# Mutating a minibinder against ribosomal protein bL17

The target was large ribosomal subunit protein bL17.

Target sequence: MPGTRKLGRTSDQRKAMLRAMVTFLLENGKIETTVTRAKEVAAMTEKMITLGKSSELHSKRQVFAYVTKEAVAKKLFDEIAPKYADRKGGYTKIIKIGPRRGDAAEMAIIQLV

Starting binder: DDMFYDALLLAKQFVENGQSPKDRKKLLDLIYDVFETKIENGASDKKIKDLFDAFKKIKNDVDEAGEEDYVKYQEDLYRFLKKAQ

In silico complex, binder last:
């Protein structure tokens, strides 16, 4: 094997960040991040909400494996997803709020609708 | 994209929303790992290196704090996270 001790480390870090952001959005109803990250978080959060509408064991396993806090995963099935029973997608809204100072990245707020 | 500022902003929001010490520790461990990777890949400048040094001191205090010391270091952590934005 090639001699790098951190093979896949950045990819693992990106995945952990995304999971934490999605979990935070589900828990708190909104999160601030970059526009680019917001699109990724929104897509995955909507996937989680869609799974949360299902009573199938496979859907529950996928949600509990992805969402980092068990209480938030339970909240998704018990409270969040039922609110969207009659809605086919569009569970999040992205609001652009301009660049941040540190690196001038375009920032957005993601909200559950 | 550069996860550095994204991770710091997420931590700030964790503190603002009263996330548990355990959940916050997990995120701080991730931020440490992101800082370390950024430094090791040679993509650091003095500002990033100084931020990492300051972060390490605060994280060490938070990691070693018992529950009785938690509030003492939480204010320092939040102040750092606000400044790093």
């Amino acid at each position: 094997m090639p001699g790098t001790r951190k093979l896949g480390r950045t990819s693992d870090q990106r995945k952990a960040m995304l999971r934490a952001m999605v979990t935070f959005l589900l828990e708190n109803g909104k999160i601030e991040t970059t526009v680019t990250r917001a699109k990724e978080v929104a897509a995955m959060t909507e996937k989680m909400i869609t799974l949360g509408k299902s009573s199938e064991l496979h859907s529950k396993r996928q949600v509990f494996a992805y969402v980092t806090k068990e209480a938030v995963a339970k909240k998704l099935f018990d409270e969040i997803a039922p609110k969207y029973a009659d809605r086919k997608g569009g569970y999040t809204k992205i609001i652009k709020i301009g660049p941040r100072r540190g690196d001038a990245a375009e920032m957005a707020i993601i909200q559950l609708v | 994209d550069d996860m550095f500022y994204d991770a710091l902003l997420l931590a700030k929001q964790f503190v603002e929303n009263g996330q548990s010490p355990k959940d916050r520790k997990k995120l701080l461990d991730l931020i440490y790992d992101v800082f370390e990777t950024k430094i090791e890949n040679g993509a650091s400048d003095k500002k990033i290196k100084d931020l990492f040094d300051a972060f390490k001191k605060i994280k060490n205090d938070v990691d070693e704090a018992g529950e009785e010391d938690y509030v003492k270091y939480q204010e320092d952590l939040y102040r750092f996270l606000k400044k790093a934005q």

Every structure and every effect on binding described here was computed, not measured.

## 1. E40W

Binder E40, in helix 2, formed salt bridges with target R5, K6 and R9. Relative to the starting parent, E40W was predicted to be detrimental to binding, and it was dropped. The tryptophan lay against target P2 instead, probably a poor exchange for charge pairing with this basic stretch.

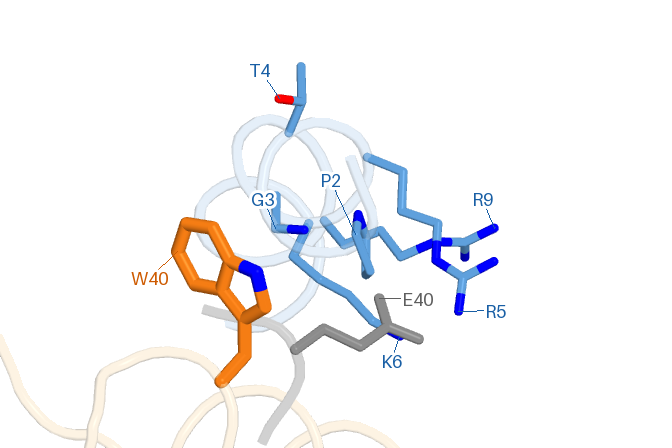
E40W, with the old side chain in gray, the new one in orange and target residues, including P2, R5, K6 and R9, in blue. Each close-up shows one of several predicted models, with close polar atoms joined by dashes; the text counts only contacts that most of the models share.

## 2. Q13M

Binder Q13, in helix 1, touched target F24 and E32 and hydrogen-bonded to the E32 backbone. Q13M was a large predicted setback and was discarded. Methionine contacted target I31 instead, and binder D6 lost its salt bridge to target R100. Losing the amide, and with it the backbone hydrogen bond, may have unseated the helix.

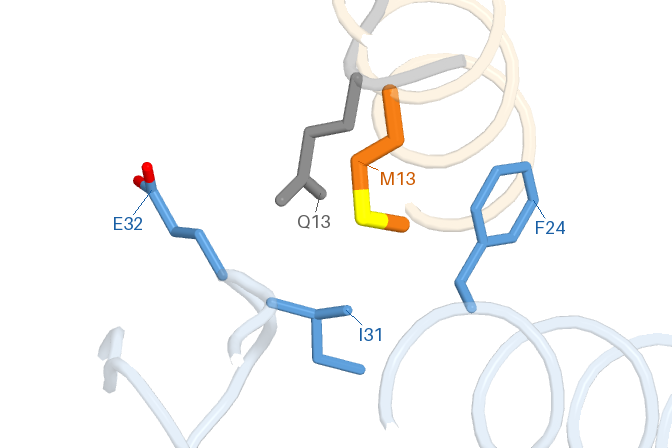
Q13M beside target F24, I31 and E32.

## 3. F14Y

Binder F14, in helix 1, rested against target F24. Predicted affinity with F14Y was essentially unaltered, so the parent stayed. Tyrosine kept that contact and hydrogen-bonded to the backbone of target A20. Losses elsewhere, including the bond from binder Q19 to target E27, may have offset the gain.

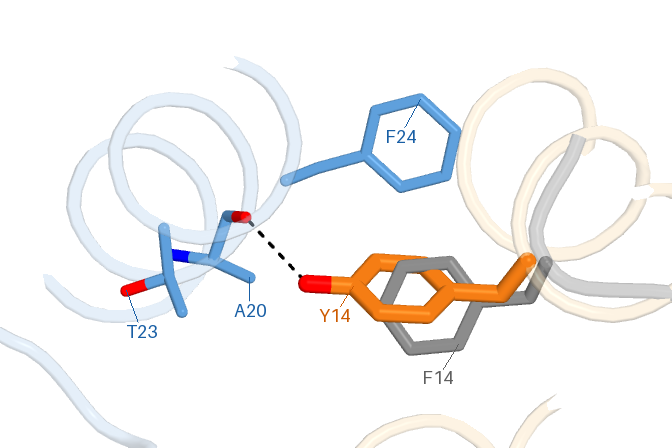
F14Y beside target A20, T23 and F24.

## 4. K49Y and I58F

Binder K49 and I58, in helix 3, had no lasting contact with the target. Carrying K49Y and I58F, the binder was impaired in modelled binding, and neither was kept. The new rings also stayed off the target, but contacts with target A16, M17 and E27 were lost elsewhere. Added bulk may have shifted the binding helices, though neither mutation was tested alone.

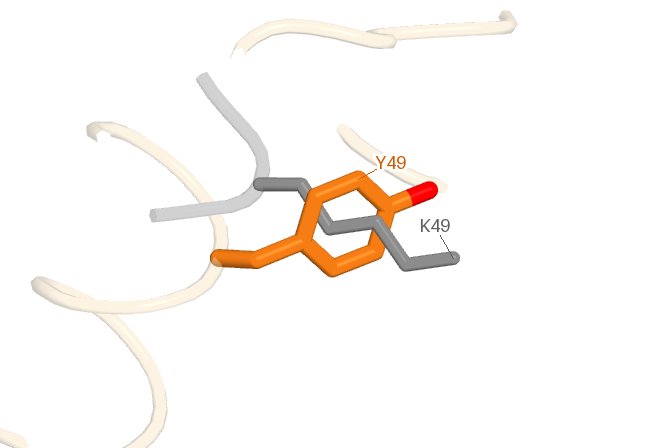
K49Y, with no target residue close enough to draw.

## 5. F14I

F14I replaced the helix 1 ring that met target F24 with a branched aliphatic side chain. It was predicted to be neutral for binding, and the parent was retained. Isoleucine still reached F24, suggesting that this contact depended on hydrophobic surface more than on aromaticity.

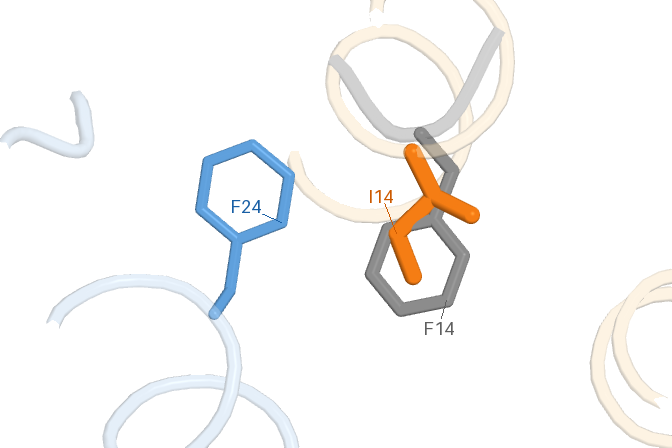
F14I beside target F24.

## 6. D2N and A43E

Binder loop residues D2 and A43 had no stable target partners. D2N with A43E was a predicted improvement, and this mutant became the parent. Binder N2 hydrogen-bonded to target D103, while E43 stayed off the target. Swapping a carboxylate for an amide plausibly relieved repulsion from D103, but the two mutations' contributions were not separated.

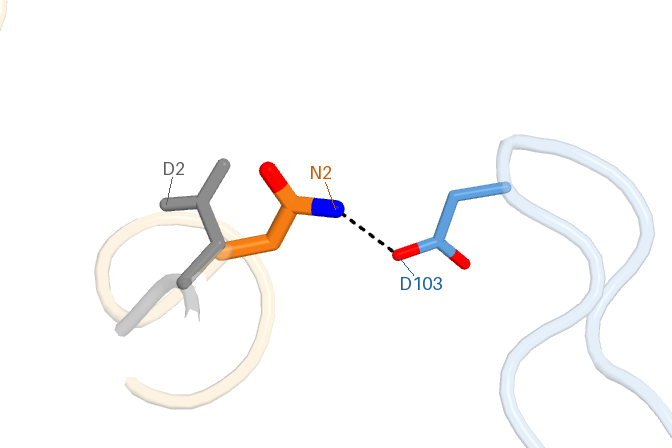
D2N beside target D103.

## 7. D1A and L30Q

In the new parent, terminal D1 formed a salt bridge with target R37, and L30 in helix 2 nestled against target Q13, A16 and M17. Predicted affinity with D1A and L30Q was severely compromised, and the pair was dropped. Both new side chains only grazed the target. The lost charge pair, the polar amide facing a hydrophobic patch, or both could have been responsible.

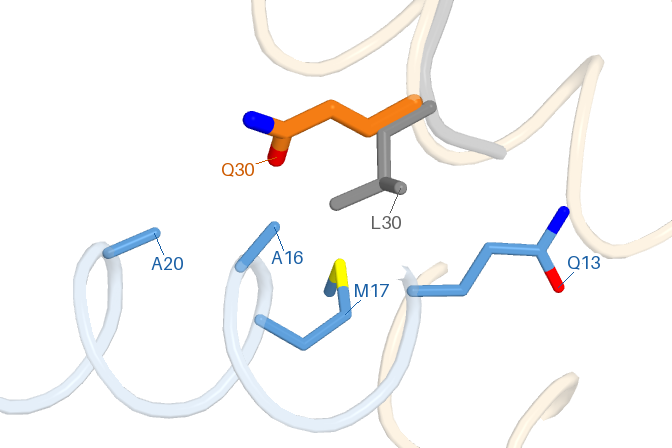
L30Q beside target Q13, A16, M17 and A20.

## 8. Q13R

Q13R replaced the helix 1 glutamine that touched target F24 and bonded to the target E32 backbone. With this mutation, the binder was expected to bind far more weakly than the parent, which was retained. Arginine could not be placed reliably, leaving its contacts unknown. Together with Q13M, this suggested a site fitted to glutamine's size and hydrogen bonding.

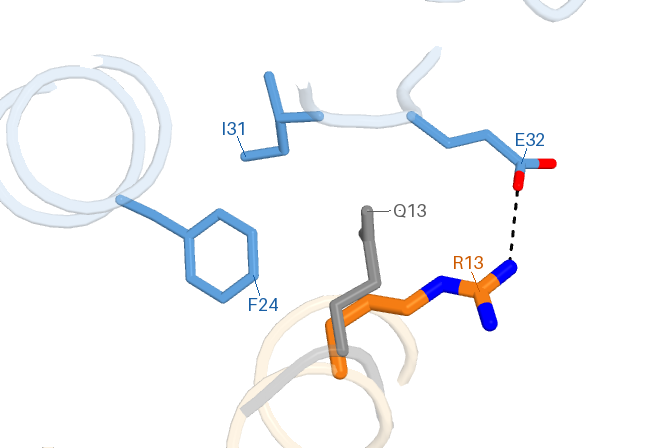
Q13R with target F24, I31 and E32.

## 9. D1F and Q19N

Binder D1 paired with target R37, while binder Q19, in the loop after helix 1, touched target F24 and hydrogen-bonded to E27 and K69. D1F with Q19N was computed to be detrimental to binding and was not kept. Phenylalanine merely brushed R37, and asparagine held no target contact, probably because it was too short. Either loss could have contributed.

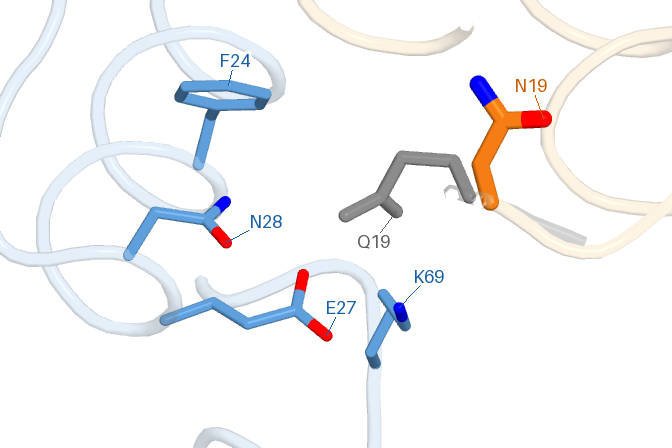
Q19N with target F24, E27, N28 and K69.

## 10. D33S

Binder D33, in helix 2, made a salt bridge to target R9 and hydrogen bonds to target Q13. D33S was predicted to be a wash, leaving the parent in place. Serine kept the hydrogen bonds but lost the salt bridge, which was perhaps dispensable because other helix 2 acids also faced R9.

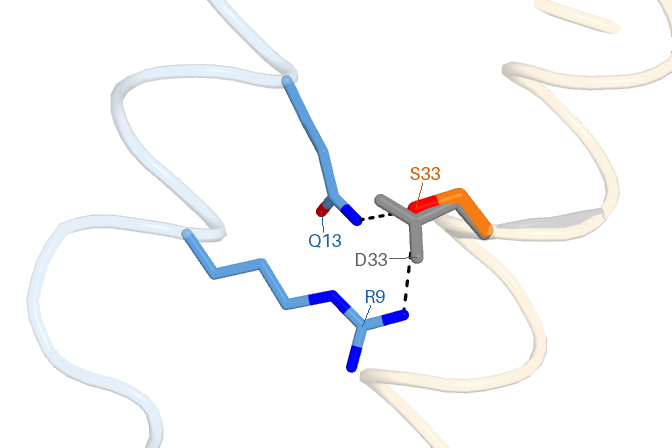
D33S beside target R9 and Q13.

## 11. M3L

Binder M3, in helix 1, lay against target Q13, R14 and M17. Modelled affinity with M3L was about the same, and methionine stayed. Leucine touched the same residues, so a similarly sized hydrophobic side chain apparently served equally well.

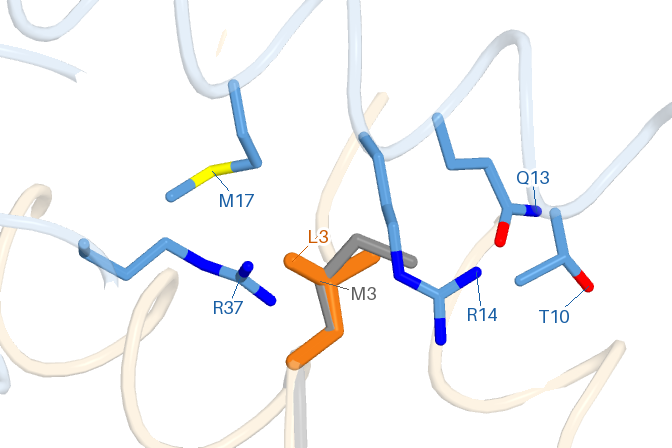
M3L among target residues including Q13, R14 and M17.

## 12. R24I

Binder R24, in helix 2, made no persistent target contact. Carrying R24I, the binder was improved in predicted binding and became the parent. Isoleucine did not engage the target either, and small contact changes elsewhere did not explain the gain. Removing a positive charge from a binder facing a basic target was one possible reason.

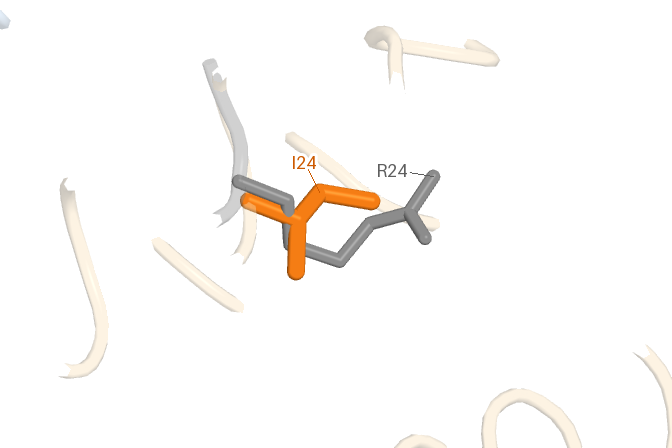
R24I, with no target residue near enough to show.

## 13. D33Q and T37W

Binder D33 and T37, a turn apart in helix 2, both made polar contacts with target R9 and Q13. D33Q with T37W was predicted to harm binding relative to the parent and was discarded. Glutamine only skimmed target Q13, and tryptophan leaned on target K6. Disruption of the polar network was the likely cause.

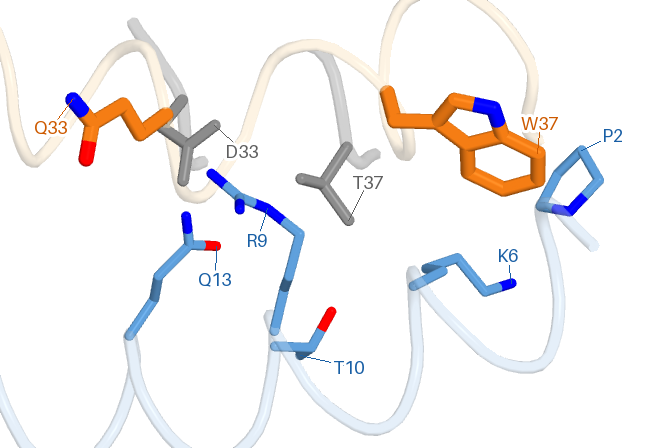
D33Q and T37W near target K6, R9, T10 and Q13.

## 14. D33S and A54E

Binder D33 engaged target R9 and Q13, whereas A54 in helix 3 had no regular target partner. D33S with A54E came out as a wash in the prediction, and the parent stood. Serine again preserved the hydrogen bonds to target Q13. Binder E54 found no partner, suggesting that extra negative charge away from the interface offered little in this pairing.

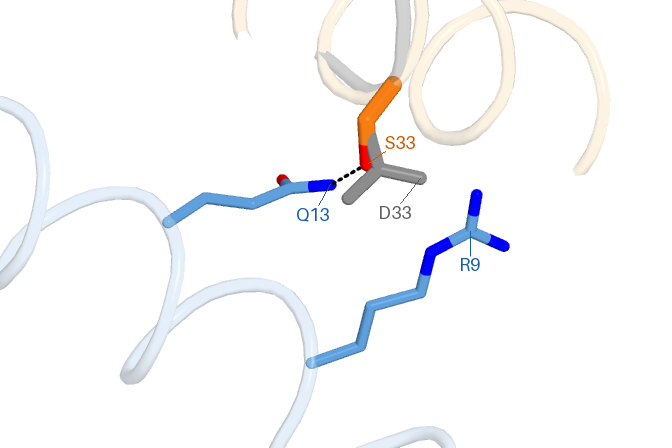
D33S with target R9 and Q13.

## 15. D33Q and N41Q

In helix 2, binder D33 bonded to target R9 and Q13, while binder N41 lightly brushed target K6 and T10. Expected affinity with D33Q and N41Q was essentially unaltered, and neither was adopted. Binder Q33 kept its backbone hydrogen bond to target Q13, and Q41 remained peripheral. This tolerance pointed to T37W as the likelier problem in mutant 13, although it was never tested alone.

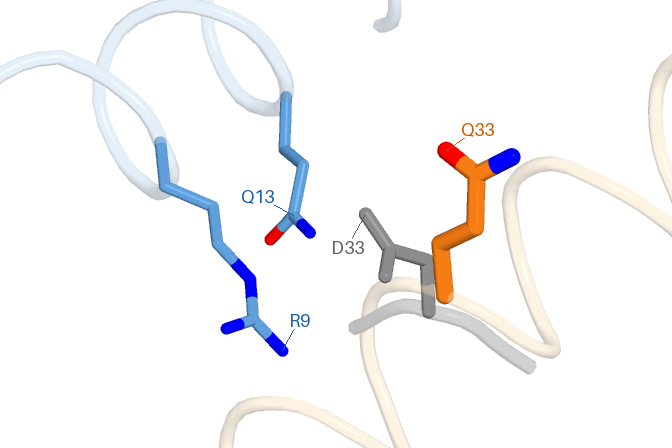
D33Q beside target R9 and Q13.

## 16. M3L and D33S

Binder M3 contacted target Q13, R14 and M17, and binder D33 contacted target R9 and Q13. Carrying M3L and D33S, the binder was about unchanged in predicted binding, so the parent remained. Leucine preserved the packing and serine the hydrogen bonds, as each had alone, which probably explained the result.

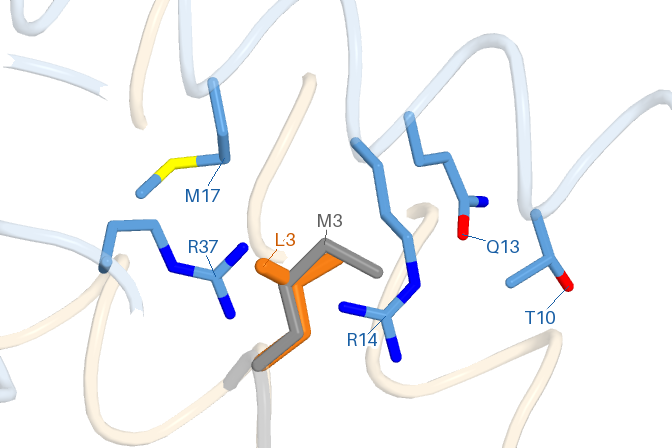
M3L near target Q13, R14, M17 and R37.

## The final design and what the predictions favored

The best design was mutant 12, which carried D2N, R24I and A43E. Its interface was modelled with confidence, and its predicted binding was far better than that of the starting binder.

Final binder: DNMFYDALLLAKQFVENGQSPKDIKKLLDLIYDVFETKIENGESDKKIKDLFDAFKKIKNDVDEAGEEDYVKYQEDLYRFLKKAQ

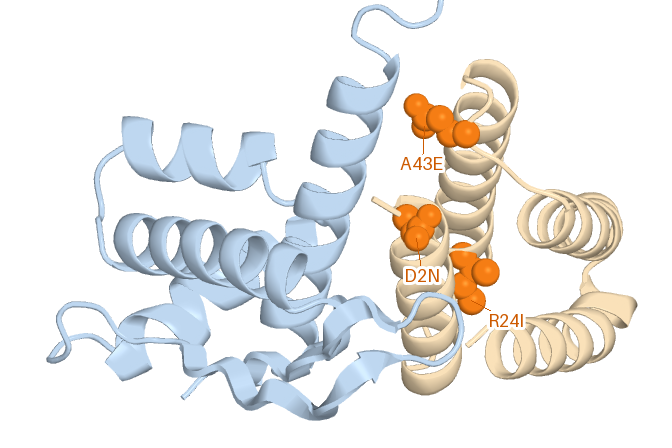
The final complex, with the target in pale blue, the binder in pale orange and the D2N, R24I and A43E side chains as orange spheres.

The predictions favored a hydrophobic center bordered by polar and acidic groups. Binder M3, A7, L10, F14 and L30 covered the target helix around M17, A20, M21 and F24. Position 3 also accepted leucine, and position 14 tyrosine or isoleucine, without gain. The clearest preference was for glutamine at binder position 13, bonded to the target E32 backbone.

Around this center, binder D1, D6, D23, E36 and E40 paired with the target's basic side chains, while Q19 and T37 supplied hydrogen bonds. Position 33 did not need its charge. Isoleucine was favored over arginine at binder position 24, and asparagine at position 2, facing target D103, was favored in combination with E43.

The predictions argued against methionine or arginine at binder position 13 and tryptophan in place of E40. On the weaker evidence of paired mutations, they also discouraged removing the acid at position 1, shortening Q19, making L30 polar, and placing bulky aromatics at position 37 or at 49 and 58.